Researcher: The target is the ascorbate-specific PTS system EIIA component from Microbacteriaceae.

Target sequence: MPLDALPDEAVTLHYRAASWREAVMEAGRALERIGAVDAVYSRRMVEQVDVLGPYIVIAPGIALAHARPGNDVFATGLSVVTLATPVAFGHRTNDPVSVVIGIAALRSSGHLDVVSGLADVLIRPDAVGALTAVRTLRGINAILTGSERK

Starting minibinder: MDINLLDAEKVFKKYGVTEDKELIKEVFNKTVKKFSPSIEELISDPKARKRLRKKVTAMKKMQVNLDFPDVNEKQMFILEKMFDAFLDELLKKN

Structure prediction before any mutation:
């Protein structure tokens, strides 16, 4: 299942983050802007990394920012932050990070479709390079929805 | 989908896993069970077959990361090997 196109509010391109905390917070703020979560969720994402380490860096250059479902999630949502300069998260093998994807999911919503659609993006050759090269919302959505592939 | 297709002890022996076996098995079983309908759909889709293994592995890895944030890097590596072996067995039946 391909991903749905993201609204402008869900996407931050070439973000200047001084730290992994700023990068994760921006992914959370994007989820707040689209109404998927409140600010408590964004803080919980950062807190989980503080407690558990940089487990969210799931592949070279890519972090999957999320927290456990809670009362601070109002809808399933996805955000994409590309970073102007790669940021160290402290992961032994996958650092540095250039793309932070924010995820919020309701238990009853189709979060499996989000995971399936993200897998299509992430298995692309050089998915990080493709995402970071894009300068526009249309360009990000072409990659996310697979519309550039025929 | 028969989650018992995987012989987990064979994987544990191959990679020298001595600790947390029950935790790793529980995470594996819950993840496979959650994805069973999606995996079956992907196997039947001709367009998906070209990159089926990469896609299924990526989906399961993301889901473990989402559902089980306290899984460490060593445990994730073992889970990835278990997912690969499970997919191998599943494809033999199709």

Modeller: All structures and binding changes here are computed predictions, not laboratory measurements.

Researcher: Binder N65 hydrogen-bonds to target Y55 and H66, and binder E73 to target H91. Which way, if any, would N65M with E73Y move binding?

Modeller: Sharply upward, in the prediction. M65 lies against target Y55, I56, I58, L64 and H66. Y73 covers target G53, P54, Y55 and H91, and hydrogen-bonds to the L52 and R92 backbones. Together they probably bury more nonpolar surface. This becomes the parent sequence, which mutations build on until something improves on it.

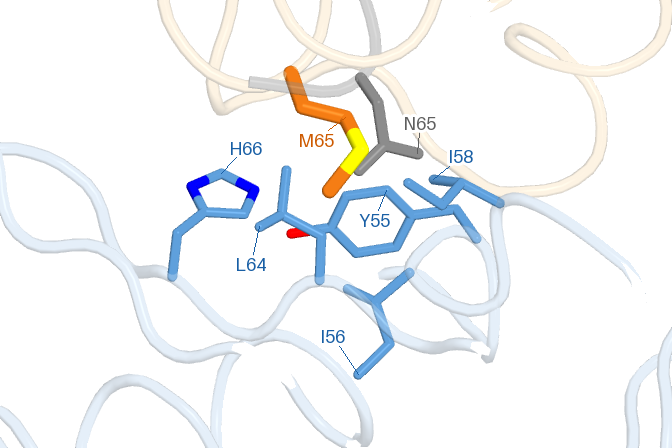
N65M beside target Y55, I56, I58, L64 and H66, with the old side chain gray, the new orange and the target blue. Only one of the repeated predictions is pictured each time, with dashes for its possible hydrogen bonds; a bond that most other predictions lack is treated as absent in the text.

Researcher: Binder N29 has no steady contact, while F35 rests on target L112. Up, down or flat for N29K with F35L?

Modeller: Predicted binding goes up. K29 stays off the target and L35 only grazes L112, so the contacts don't explain the gain. Both mutations carry forward.

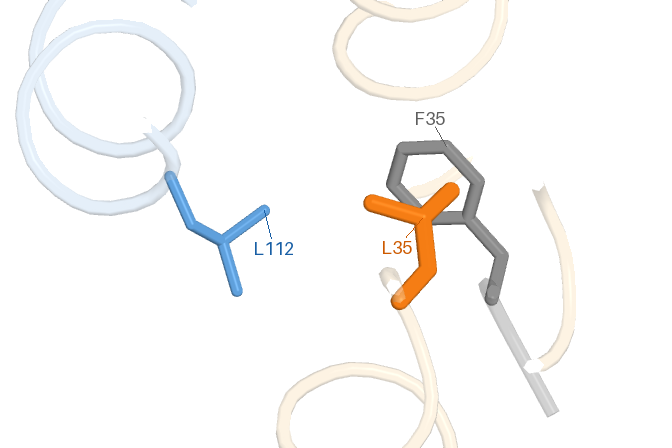
F35L beside target L112.

Researcher: Neither binder I3 nor V32 steadily touches the target. Is I3E with V32K worth pursuing?

Modeller: Not for binding, which is predicted to stay about the same, probably because both new charges lie outside the interface. The parent sequence stands.

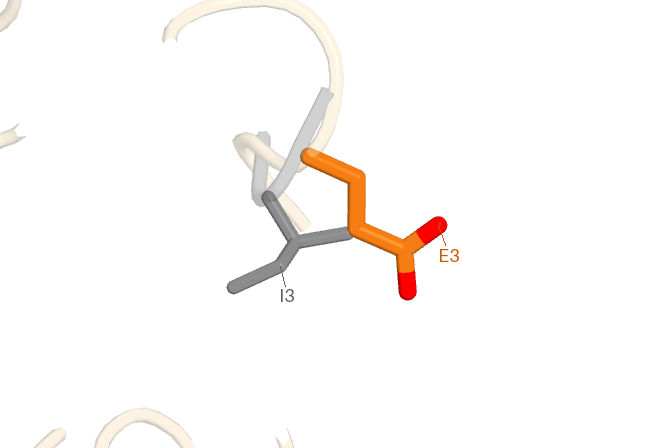
I3E, with no target residue close enough to draw.

Researcher: Binder A58 touches target A119, and K60 has no steady partner. Should A58L with K60F keep, gain or lose binding?

Modeller: It is expected to gain. L58 reaches target I58 and L122 as well as A119, plausibly filling a hydrophobic patch. F60 makes no steady contact, though it could contribute indirectly. Both join the parent sequence.

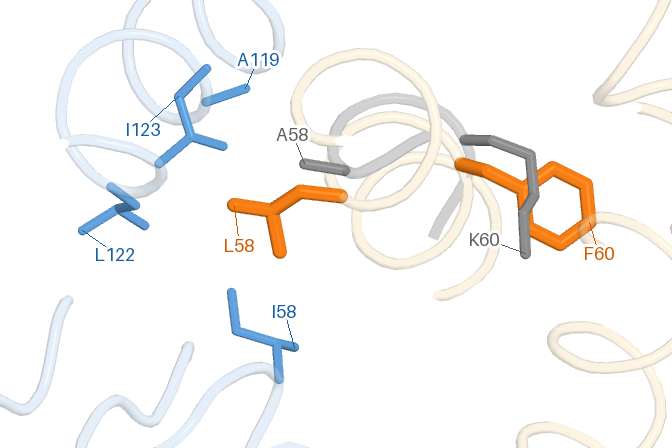
A58L and K60F, with target I58, A119, L122 and I123.

Researcher: Binder K55 hydrogen-bonds to target S116 and forms a salt bridge with D120, while binder Y73 covers the loop around target P54. Would K55L with Y73R outcompete the parent sequence?

Modeller: No, it is predicted to lose. L55 still touches the target helix but lacks both polar bonds, and R73 retains only target Y55. Either loss could be responsible.

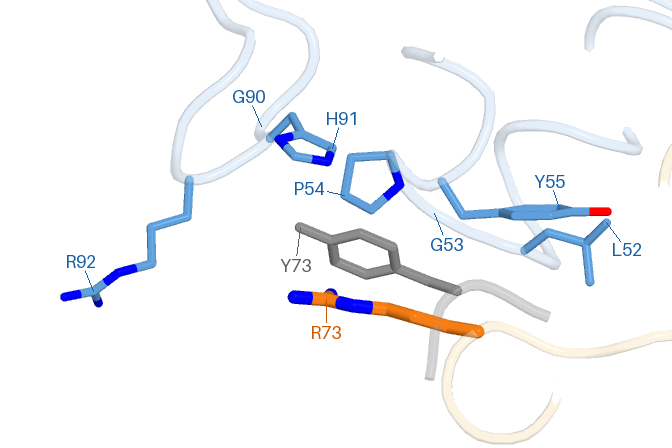
Y73R near target L52, G53, P54, Y55, H91 and R92.

Researcher: Binder L35 grazes target L112, and binder V71 brushes target L52 and Y55. Should I worry about L35Y with V71W?

Modeller: Yes, predicted binding worsens greatly. Y35 settles on target L112 and W71 hardly reaches L52, while binder N72 and Y73 lose their contacts with L52. The added bulk may displace the binder's loop.

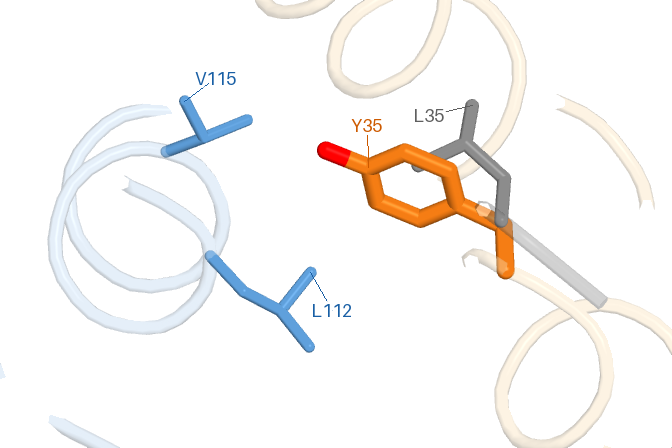
L35Y beside target L112 and V115.

Researcher: Binder M59 rests on target V115 and S116, and M65 sits between target Y55 and L64. Where would M59L with M65Y move binding?

Modeller: Steeply downward, as modelled. L59 adds target A119, while Y65 hydrogen-bonds to the target's L64 backbone but loses I58. A rigid ring may fit less well than flexible methionine, though this round cannot separate the mutations.

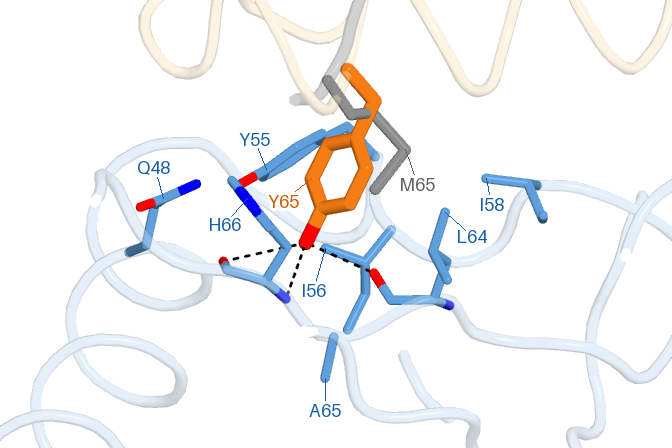
M65Y among target Y55, I56, I58, L64 and H66.

Researcher: Binder N72 leans on target L52, and M59 on target V115 and S116. Is M59T with N72V up, down or flat?

Modeller: Down, in the prediction. T59 keeps only target S116, and V72 scarcely meets L52. Both branched side chains may lack the reach these sites need.

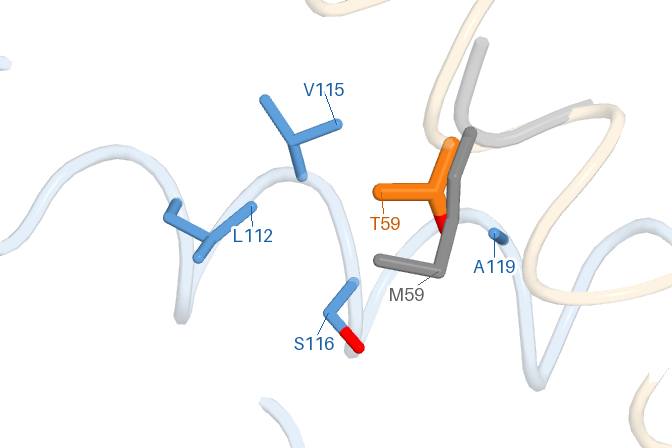
M59T near target L112, V115, S116 and A119.

Researcher: Binder V71 skims target L52 and Y55, and N94 has no steady contact. Does V71I with N94Q merit pursuing?

Modeller: Not for binding, which is computed as essentially unchanged. I71 skims the same residues and Q94 stays free, as seems reasonable for conservative, peripheral changes.

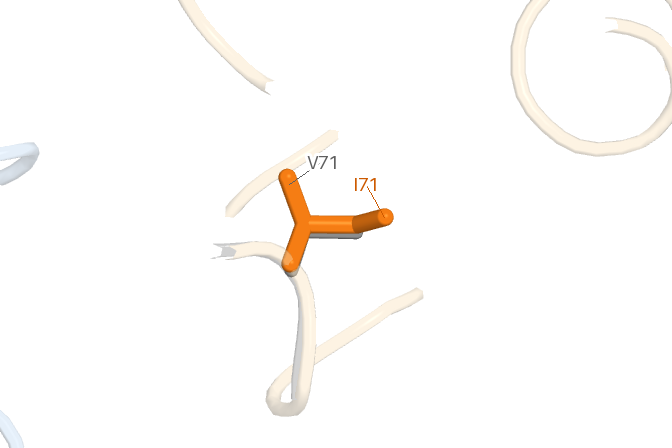
V71I, with no target residue near enough to show.

Researcher: Binder K55 bonds to target S116 and D120, and L66 nestles against target H66, I103 and H111. Do you expect K55M with L66Y to keep, gain or lose binding?

Modeller: I expect a large loss. M55 touches target A119, D120 and I123 without polar bonds. Y66 trades target H66 for V115. A missing charge pair and a poorly accommodated hydroxyl could both matter.

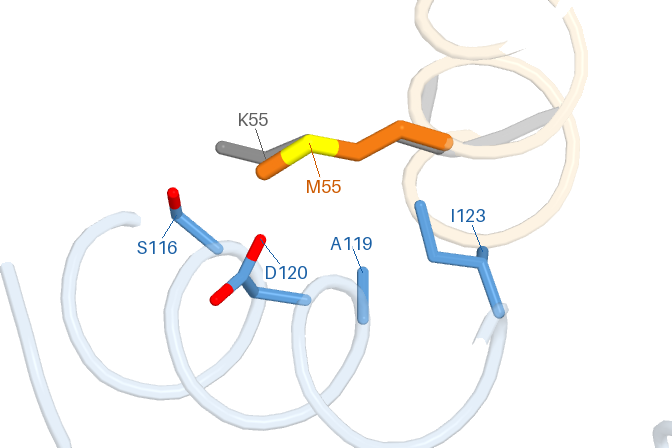
K55M near target S116, A119, D120 and I123.

Researcher: Binder L58 spans target I58, A119 and L122, while L66 reaches target H66, I103 and H111. Would L58E with L66V beat the parent sequence?

Modeller: No, it is predicted to bind less well. E58 keeps only target A119, and V66 just brushes target H66. Both changes probably sacrifice hydrophobic packing.

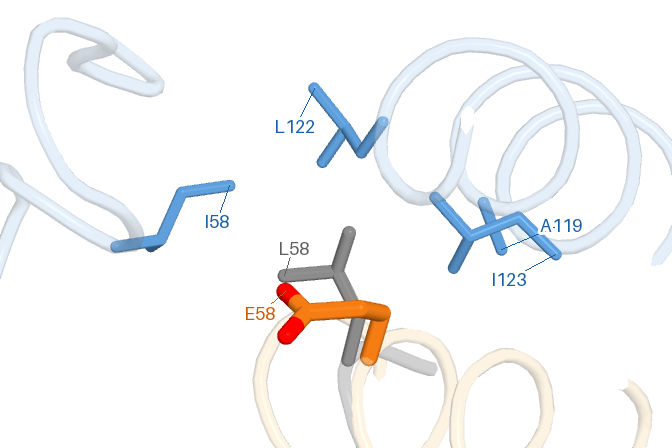
L58E beside target I58, A119, L122 and I123.

Researcher: Binder K34 grazes target L112, and K55 pairs with target D120. Could K34A with K55E damage binding?

Modeller: Yes, it is predicted to weaken. A34 remains marginal, but E55 puts a negative charge near target D120, probably turning attraction into repulsion.

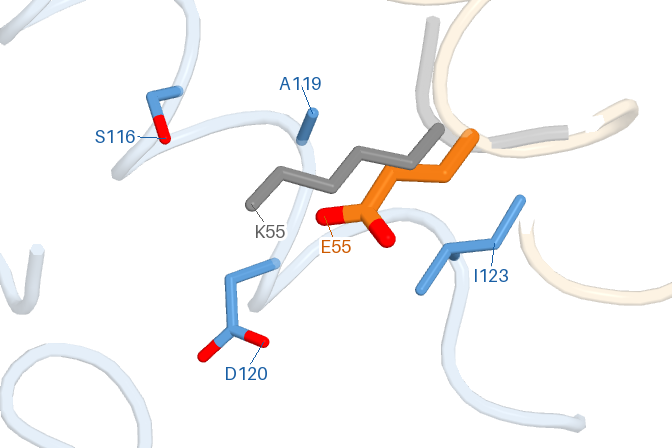
K55E near target S116, A119, D120 and I123.

Researcher: Binder L58 covers the patch around target L122, and K61 hydrogen-bonds to the target's I58 backbone. Which direction would L58W with K61Y take binding?

Modeller: Downward, by prediction. W58 keeps the patch and adds target A59, but Y61 touches target I58 without the hydrogen bond. That loss, or crowding by the rings, may outweigh the added contact.

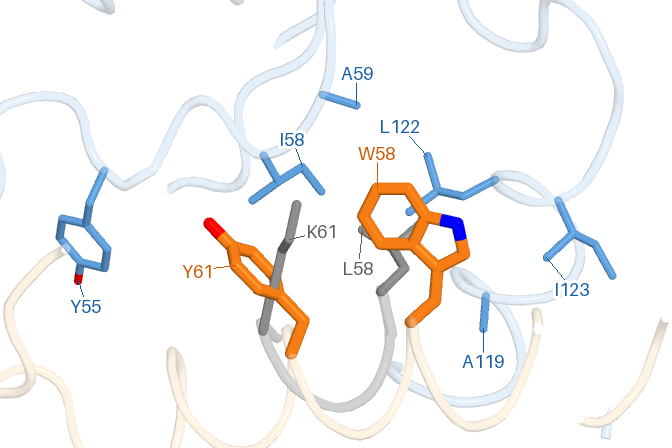
L58W and K61Y, with target I58, A59, A119 and L122.

Researcher: Binder R51 hardly reaches target I123, while M62 sits among target I58, L64, V115, L118 and A119. Up, down or flat for R51K with M62E?

Modeller: Far down, as computed. K51 rests on target I123, while E62 retains only L64 and V115. Burying a charge in this hydrophobic pocket is the likelier cause, though it isn't isolated.

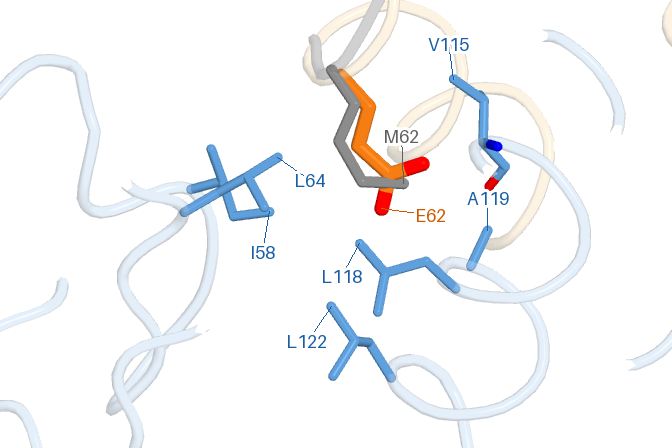
M62E among target I58, L64, V115, L118, A119 and L122.

Researcher: Binder M65 fills the site by target Y55 and L64, and L66 meets target H66, I103 and H111. Is M65A with L66Y worth taking further?

Modeller: No, its predicted binding is worse. A65 has only a backbone hydrogen bond to target H66, and Y66 again swaps target H66 for V115. The space methionine vacates probably contributes.

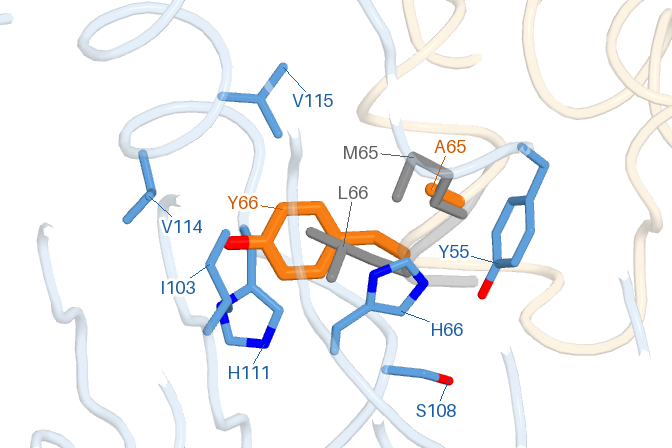
M65A and L66Y near target Y55, H66, I103, H111 and V115.

Researcher: Binder P69 touches target R68, and K55 bonds to target S116 and D120. Should K55M with P69E keep, gain or lose binding?

Modeller: It is expected to lose. M55 forfeits both bonds. E69 forms a salt bridge with target R68, but binder D70 loses its own, so the new pair probably compensates little.

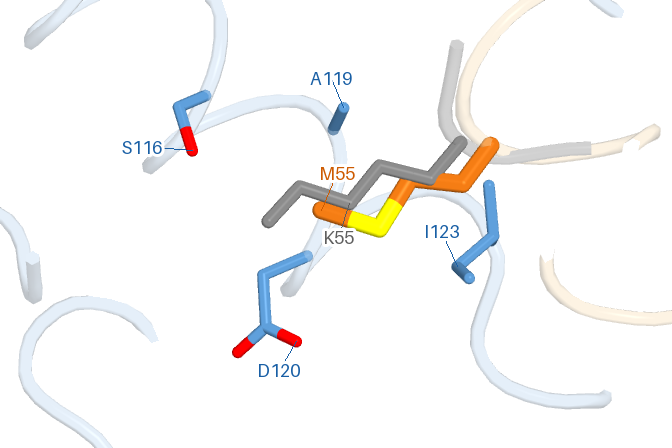
K55M beside target S116, A119, D120 and I123.

Researcher: Binder L66 contacts target H66, I103 and H111, the last of which binder D67 brushes. Would L66F with D67E outcompete the parent sequence?

Modeller: Probably not; they are predicted to be evenly matched. F66 keeps leucine's partners and adds target V115, while E67 meets target S109. A ring seems to fit, suggesting that any trouble with tyrosine here involves its hydroxyl.

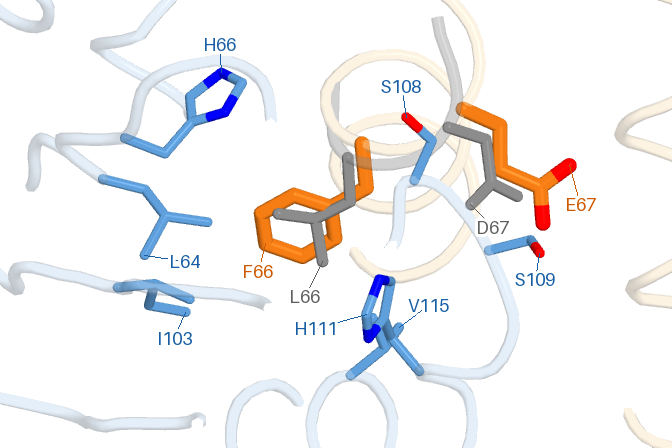
L66F and D67E near target H66, I103, S109, H111 and V115.

Researcher: Binder M62 and M65 both lie against target I58 and L64. Should I worry about M62I with M65I?

Modeller: No, predicted binding holds about level. I62 keeps target I58, L64 and V115, and I65 keeps target Y55, L64 and H66. That hydrophobic coverage appears sufficient, but the parent sequence stays.

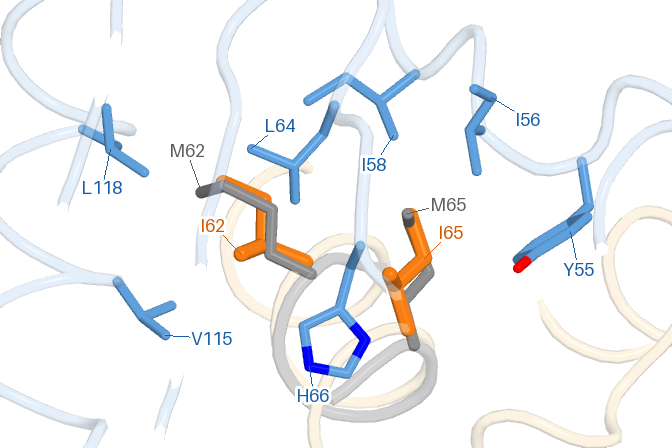
M62I and M65I among target Y55, I58, L64, H66 and V115.

Researcher: Which design comes out best, and what does this target want?

Modeller: The best carries N29K, F35L, A58L, K60F, N65M and E73Y. Its interface is confidently modelled, and it is predicted to bind far better than the start.

Final sequence: MDINLLDAEKVFKKYGVTEDKELIKEVFKKTVKKLSPSIEELISDPKARKRLRKKVTLMFKMQVMLDFPDVNYKQMFILEKMFDAFLDELLKKN

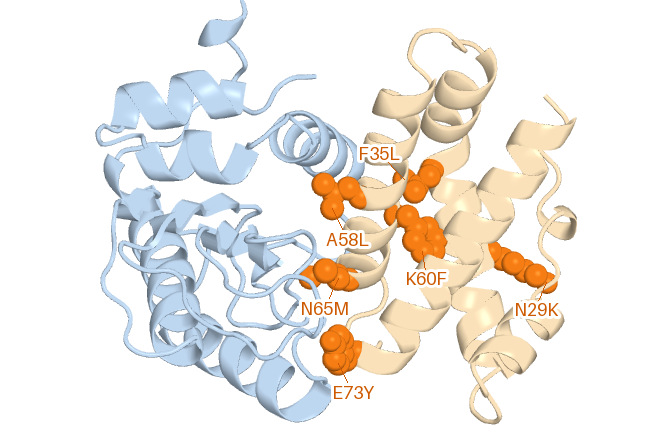
The final complex, with the target pale blue, the binder pale orange and side chains that differ from the start as orange spheres.

Modeller: Mutations come in pairs, so individual preferences are inferences. The predictions favor a hydrophobic face on the binder's third helix: leucine at 58, methionine at 59, methionine or isoleucine at 62 and 65, and leucine or phenylalanine at 66. Around it, they favor binder K55 paired with target D120, K61 bonded to the target's I58 backbone, D70 facing target R68, and Y73 lying across the target loops at P54 and H91.

They disfavor acidic residues at binder positions 55, 58 and 62, nonpolar replacements for K55, and arginine at 73. Variants with short side chains at 59, 65 or 66 also fare worse, as do those with tyrosine at 35, 61, 65 or 66, or tryptophan at 58 or 71.